User: The target is the double-stranded RNA-binding domain of ribonuclease 3 from Corynebacterium glutamicum: DWKTTLQEELAQRKRPMAEYSATSVGPDHDLVFTAIVTLEGEEMGRGEGPNKKLAEQEAAHQAFRKLRE

The starting nanobody is: QVQLVESGGGSVQAGGSLRLSCAASGYTSSTAYMGWFRQAPGKEREGVAALAMVSGRTYYADSVKGRFTVSLDNAKNTVYLQMNSLKPEDTALYYCAALVFERVGPYTYEPRLYWGQGTQVTVSA

Structure prediction before any mutation:
């Protein structure tokens, strides 16, 4: 779970919790969710998925990779 | 603030084509979707086409599938709507829209929908 992994990494770095926002588009049978994750007000990751959970996990994954660069 | 400027509207006979353009300016890096809505006289505004900005995936209303194509030119921050095989029923005021994650608190973002002023499309029988 990339949201949990990101939160553990932030805690190790003594940084505040990540914040998520999500929205969707499309017909009821084919929704696409887009989510962003921000760290202290800065967008650090963005993802898309068939539901909110998966879009947020993709956003968290991207943010985790940016933290490790 | 996001600003959207539409162009390309006009009059055409049934069976014809038009291409609408929507130039976006302002804070577009947080845009989740861009798309097109239309409103005919006496009717509610309806979604026509949308483009997801991360994947480039497109969505269309059933009434326009196979006839309309939405696309993006990232270099110009411009989204297009190619409208082919136009019918009198497509007559409407067409609006560009952008759904943007906007900061509403120190750490809080919410999606917000921005609209252009609209461009008229008229299709004669």
């Amino acid at each position: 779970d990339w949201k949990t992994t990101l939160q553990e990494e932030l805690a190790q770095r003594k940084r505040p919790m990540a914040e998520y926002s999500a929205t969707s588009v499309g017909p009821d049978h084919d929704l696409v969710f887009t989510a962003i994750v921000t760290l202290e007000g800065e967008e650090m990751g963005r993802g898309e998925g068939p539901n909110k959970k998966l879009a947020e996990q993709e956003a968290a994954h991207q943010a985790f990779r940016k933290l490790r660069e | 603030q996001v600003q959207l400027v539409e162009s390309g509207g006009g009059s055409v006979q049934a069976g014809g084509s038009l291409r609408l353009s929507c130039a976006a300016s302002g804070y577009t890096s947080s845009t989740a979707y861009m798309g097109w809505f239309r409103q005919a006289p006496g009717k509610e505004r309806e979604g026509v086409a949308a483009l997801a900005m991360v994947s480039g995936r497109t969505y269309y209303a059933d009434s326009v599938k196979g006839r309309f194509t939405v696309s993006l030119d990232n270099a110009k921050n411009t989204v297009y709507l190619q409208m082919n095989s136009l019918k009198p029923e497509d007559t409407a005021l067409y609006y560009c829209a952008a759904l943007v994650f906007e900061r509403v608190g120190p750490y809080t973002y919410e999606p917000r929908l921005y609209w252009g002023q609209g461009t008229q499309v008229t299709v004669s029988a």

How does it sit?

Model: It lies across the target's β-strands. In CDR3, Phe101 and Tyr109 cover a patch around target Ile36. In CDR1, Tyr33 rests by target Val25, and the backbone hydrogen-bonds to target Arg46. CDR2 meets target Asp30, Val32 and Glu48. Numbering is sequential along each chain, not by an antibody scheme. All structures and binding changes here are a model's predictions, not observations.

User: What happens with R57K/F101N/Y107N/Y109D?

Model: Arg57 forms a salt bridge with target Asp30, Tyr107 leans on target Glu40, and Phe101 and Tyr109 flank target Ile36. The mutant is strongly disfavored by the calculation and has no reliable pose. Trading three aromatic rings for small polar groups probably removes much of the packing, though no single substitution can be blamed.

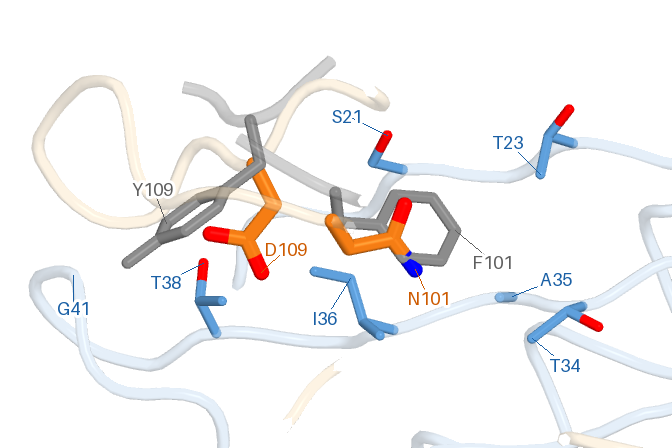
F101N and Y109D are overlaid on the earlier pose near target Ser21, Ile36 and Thr38, with old side chains gray, new ones orange and target residues blue. These views use one predicted model apiece and draw its polar contacts as dashes; the text follows the consensus of the predictions, so the two can differ.

User: How about S29G?

Model: Ser29 hydrogen-bonds through its backbone to target Arg46. The calculation is indifferent to the change. Gly29 only grazes Arg46, and binder Tyr59 loses touch with target Gly26, so neither contact seems essential. The starting design remains the incumbent, the best so far.

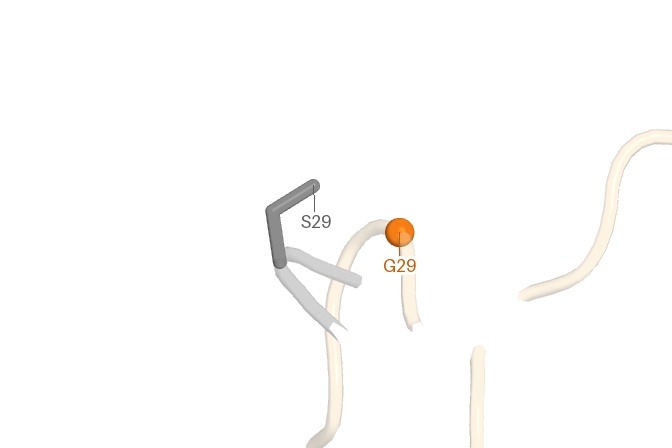
S29G is shown, with no target residue near enough to draw.

User: And Y109K?

Model: Tyr109 packs against target Ile36, Thr38 and Gly41, and hydrogen-bonds to Ser21 and the Gly41 backbone. Lysine is disfavored by the calculation, and its pose is uncertain. A flexible, charged chain is probably a poor replacement for a flat ring on this surface.

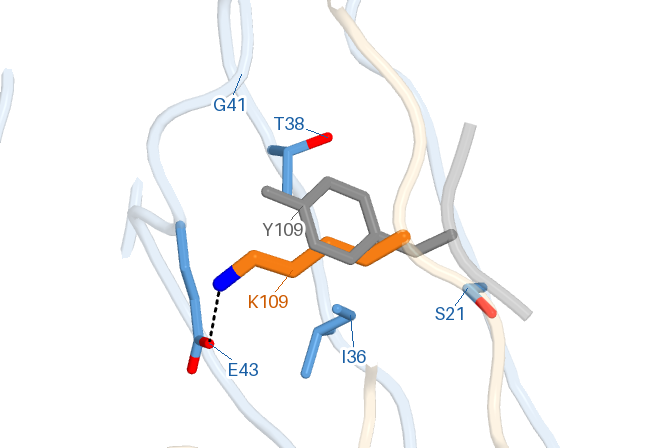
Y109K is shown beside target Ser21, Ile36, Thr38 and Gly41.

User: What does S55Y/R103K do?

Model: Ser55 hydrogen-bonds to target Glu48, while Arg103 just brushes target Gly41. The pair is neither favored nor disfavored. Tyr55 lies against Glu48 and hydrogen-bonds to Glu58 on the target's helix, and Lys103 stays marginal. One set of contacts may simply replace another, or the substitutions may offset each other. Neither is kept.

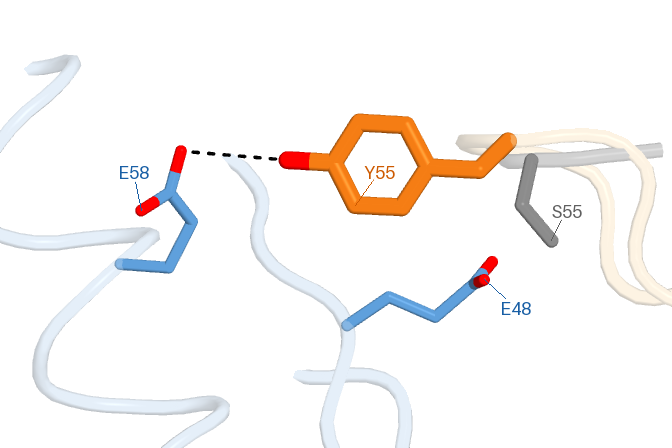
S55Y is shown with target Glu48 and Glu58.

User: What about A32S/Y107R?

Model: Ala32 sits against target Thr34, and Tyr107 against target Glu40. The calculation favors this mutant, which becomes the incumbent. Ser32 keeps the Thr34 contact and adds a hydrogen bond to target Arg46, while Arg107 still lies along Glu40. Binder Tyr33 shifts from target Thr23 and Ser24 toward Gly26. The added bond or a positive charge on an acidic surface could explain the gain, but their effects cannot be separated.

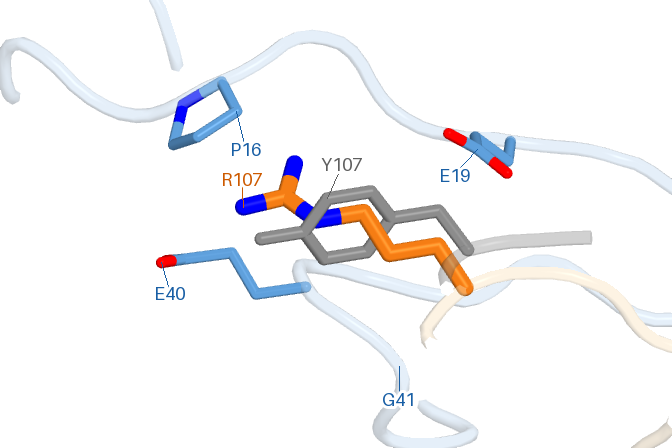
Y107R is shown among target Pro16, Glu19, Glu40 and Gly41.

User: With those in place, how does Y33D/F101I fare?

Model: Tyr33 touches target Val25 and Gly26, and Phe101 spans target Ser21, Ala22 and Thr34 through Ile36. The pair is heavily disfavored, with no dependable pose. Aspartate puts a charge by a nonpolar valine, and isoleucine lacks a ring's broad face; either could be responsible.

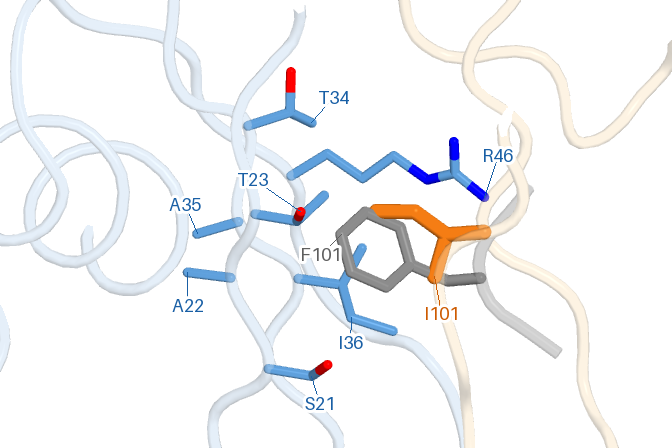
F101I is shown against target Ser21 through Thr23 and Thr34 through Ile36.

User: And R57Y?

Model: In the incumbent's pose, Arg57 only skims target Glu48. Tyrosine is disfavored by the calculation and finds no lasting contact. The contacts explain little, though losing a positive charge near acidic residues may matter.

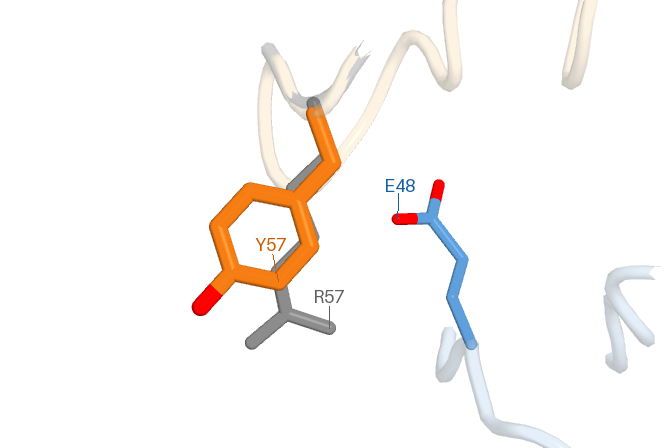
R57Y is shown near target Glu48.

User: What comes of S30G?

Model: The backbone of Ser30 hydrogen-bonds to target Arg46. The calculation disfavors glycine here. That bond survives, so the contacts give no explanation; extra flexibility in CDR1 is one possibility.

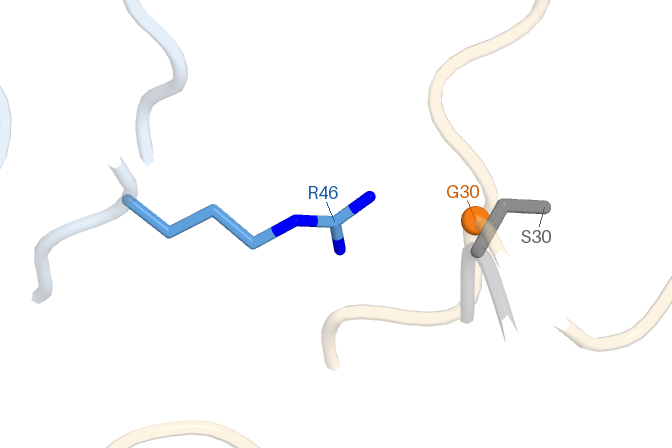
S30G is shown next to target Arg46.

User: How does Y33N compare?

Model: Tyr33 rests on target Val25 and Gly26 and hydrogen-bonds to the Gly26 backbone. This mutant is disfavored. Asn33 keeps Val25 and bonds to target Thr34, but no longer reaches Gly26. Binder Phe37 and Leu113 now meet Val25, and Tyr109 loses its packing on target Gly41. The smaller side chain seems to let the nanobody settle into a poorer fit.

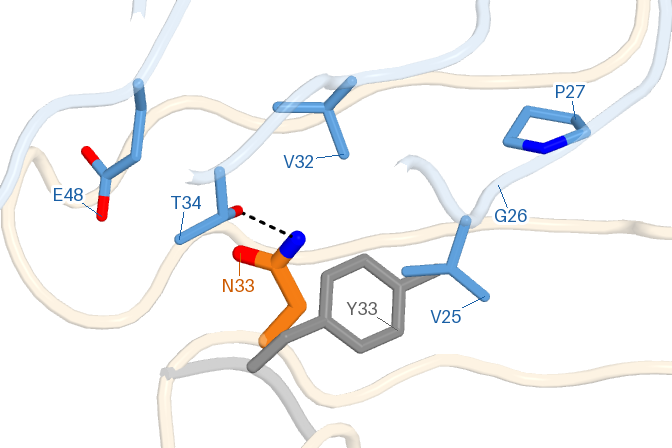
Y33N is shown with target Val25, Gly26 and Thr34.

User: What about T31W/Y33M/A52N/P111L?

Model: Thr31 and Ala52 lightly touch target Arg46 and Glu48, respectively. Tyr33 lies on target Val25 and Gly26, and Pro111 on target Thr23. The calculation strongly disfavors the set and yields no trustworthy pose. Added bulk, the lost tyrosine ring or a loosened CDR3 could each contribute.

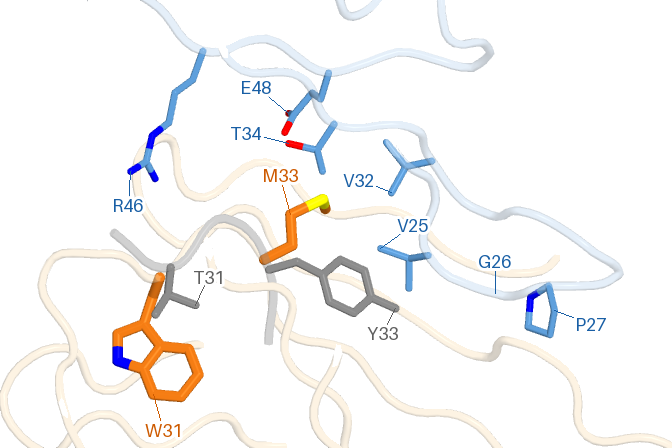
Y33M and T31W are shown near target Val25, Gly26, Thr34 and Arg46.

User: And S55Y by itself?

Model: Ser55 has a hydrogen bond to target Glu48. The substitution is favored by the calculation and joins the incumbent. The ring packs along Glu48 and hydrogen-bonds to target Glu58, a reach that serine lacks. Binder Val54 also settles onto target Gly47 and Glu48, and Arg107 forms a salt bridge with target Glu19. The earlier neutral mutant included R103K and lacked A32S/Y107R, so the benefit may depend on context.

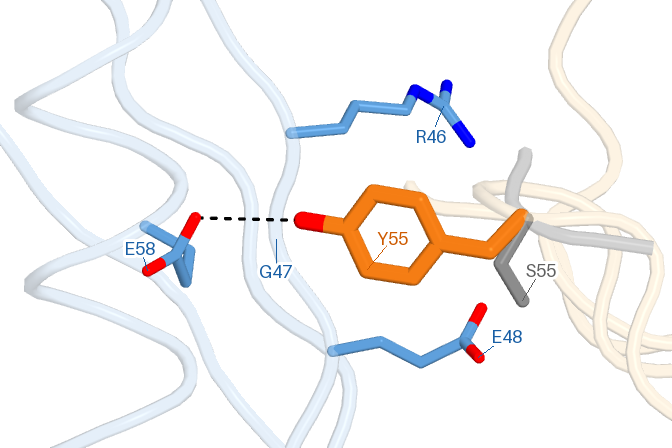
S55Y is shown beside target Arg46, Gly47, Glu48 and Glu58.

User: What does S32A/A52L/Y59T/L99N do?

Model: Ser32 hydrogen-bonds to target Arg46, and Ala52 hardly reaches target Val32 and Glu48. Tyr59 covers target Pro27 and Val32, and Leu99 touches target Thr23. The calculation favors the combination, making it the incumbent.

Leu52 now packs against target Val25, Val32 and Glu48, and Asn99 adds a hydrogen bond to Thr23. The restored Ala32 rests on target Thr34, while Thr59 makes only glancing contact. Binder Ala50 gains target Val25 and Thr31 bonds to Arg46, although Arg107 loses its salt bridge. Leucine filling a nonpolar gap and asparagine pairing with a hydroxyl are plausible reasons, but neither is isolated.

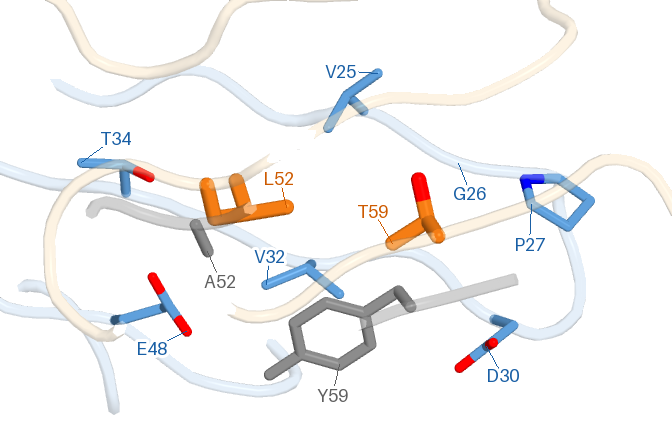
A52L and Y59T are shown around target Val25, Pro27, Val32 and Glu48.

User: From there, how does S30G/F101M fare?

Model: Ser30 now just grazes target Glu43 and Arg46, while Phe101 bridges the strands carrying target Thr23 and Ile36. This mutant is sharply disfavored. Gly30 remains peripheral, and Met101 misses target Thr34 and Ala35. Binder Val54 and Tyr55 gain backbone bonds to target Glu48, evidently too little to compensate. The narrower side chain at 101 probably costs packing, but S30G was also disfavored alone.

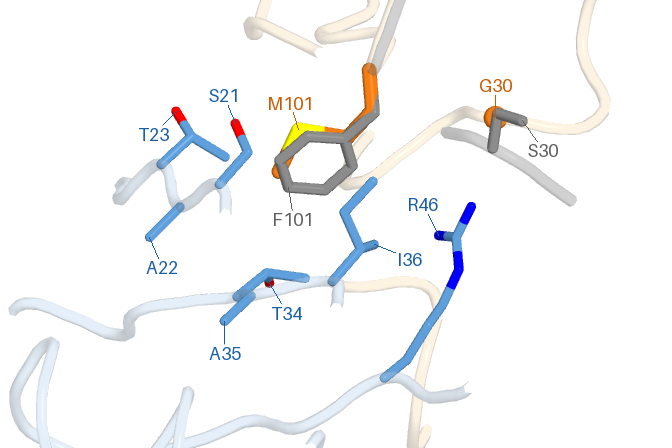
F101M and S30G are shown with target Thr23, Thr34, Ala35, Ile36 and Arg46.

User: And Y55H/N99S?

Model: Tyr55 contacts target Glu48 and Glu58, and Asn99 hydrogen-bonds to target Thr23. The calculation rates the pair about level with the incumbent, which stays. His55 preserves the packing and the Glu58 bond and adds a backbone bond to Glu48, while Ser99 nearly loses Thr23. Another polar ring apparently serves at 55, and the bond from 99 may be dispensable or offset.

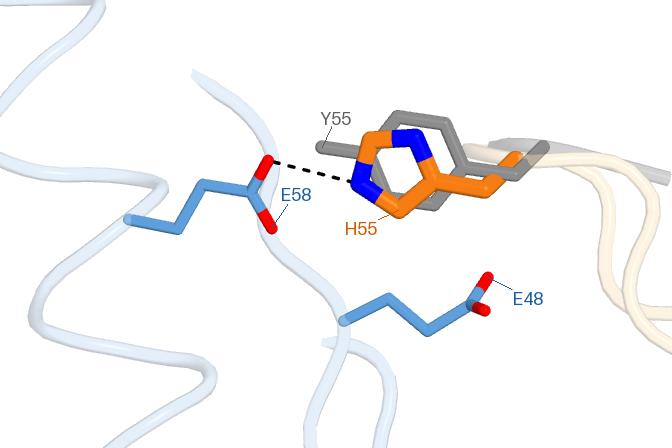
Y55H is shown with target Glu48 and Glu58.

User: What happens with R57H/Y109A?

Model: Here Arg57 pairs with target Asp30 and touches target Val32, and Tyr109 covers target Ile36, Thr38 and Gly41. The mutant is disfavored by the calculation. His57 keeps Val32 without the salt bridge, and Ala109 retains only the backbone bond to target Ser21. Binder Arg107 moves from target Glu40 to Thr38. Both the lost charge and the lost ring are likely costs.

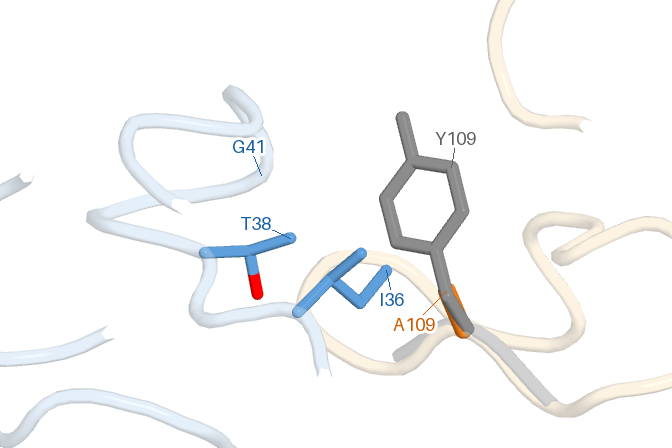
Y109A is shown beside target Ile36, Thr38 and Gly41.

User: How about V54P?

Model: Val54 sits against target Arg46 and Glu48. The calculation shows no clear preference, so valine stays. Pro54 scarcely meets Arg46, and binder Tyr55 loses its packing on target Glu48 and its hold on Glu58. Meanwhile, Phe101 gains Arg46 and Thr59 gains target Gly26, which may balance the losses.

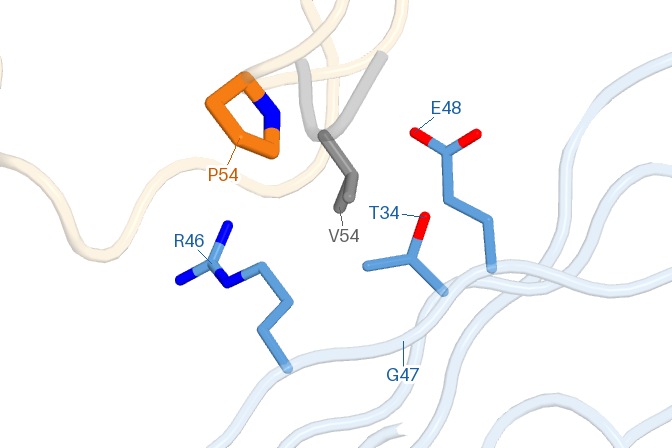
V54P is shown near target Thr34, Arg46, Gly47 and Glu48.

User: And L52M/F101L?

Model: Leu52 nestles among target Val25, Val32 and Glu48, and Phe101 lies across target Ser21 through Thr23 and Thr34 through Ile36. The calculation strongly disfavors the pair, and no convincing pose emerges. Both replacements are hydrophobic, which suggests that shape matters at one or both sites.

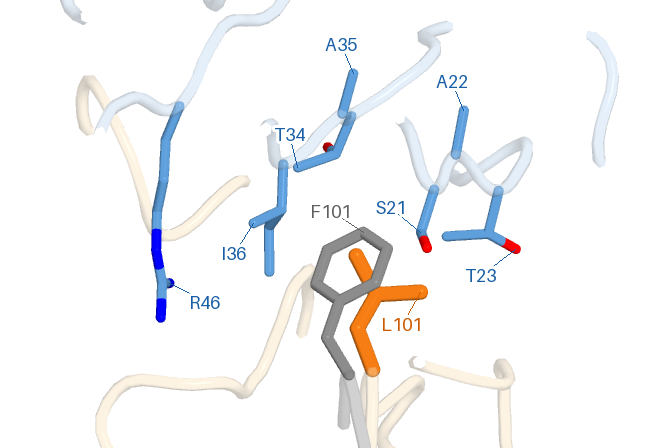
F101L is shown with target Ser21, Thr23, Thr34 and Ile36.

User: What about T59V/F101L?

Model: Thr59 brushes target Gly26, Asp30 and Val32, and Phe101 covers the same two strands. The mutant is disfavored by a wide margin. Val59 packs against Gly26, but Leu101 loses target Ala22, Thr34 and Ala35, and binder Tyr109 no longer packs on target Gly41. The missing ring is the likelier cause, though position 101 is never changed alone.

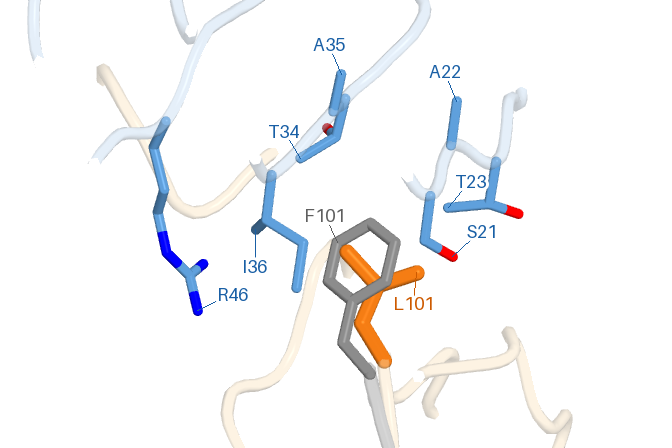
F101L is shown beside target Ala22, Thr34, Ala35 and Ile36.

User: Which design comes out best, and what does this target want?

Model: The best carries A52L/S55Y/Y59T/L99N/Y107R. The calculation strongly favors it over the start, and its interface is confidently predicted: QVQLVESGGGSVQAGGSLRLSCAASGYTSSTAYMGWFRQAPGKEREGVAALLMVYGRTTYADSVKGRFTVSLDNAKNTVYLQMNSLKPEDTALYYCAANVFERVGPRTYEPRLYWGQGTQVTVSA

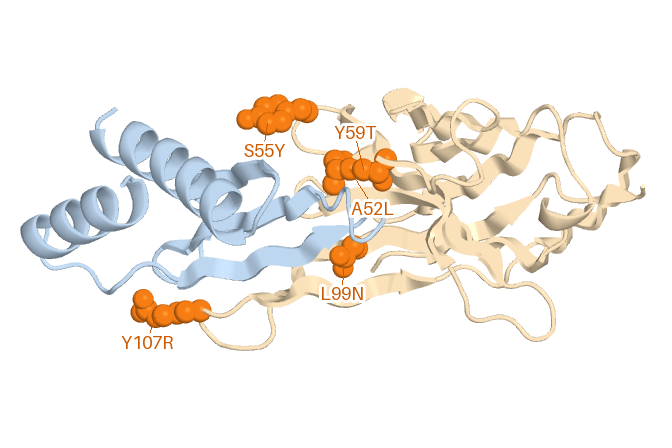
The final complex is shown with the target pale blue, the binder pale orange and side chains that differ from the start as orange spheres.

The predictions favor aromatic rings over the target's strands: Phe101 across Thr23, Thr34 and Ile36, Tyr109 by Ile36 and Thr38, and Tyr33 against Val25. Every mutant that replaces one of them is disfavored, most heavily when Phe101 is involved.

Around that core, they favor a polar ring at binder position 55 facing target Glu48 and Glu58, and Arg57 near target Asp30. Leu52 between target Val25 and Val32, Asn99 at target Thr23 and Arg107 by target Glu40 also fit, though each is favored only in combination. Binder positions 29 and 54 tolerate the changes tried. The things to avoid are glycine at 30, loss of the positive charge at 57, and small, charged or aliphatic replacements for the three core rings.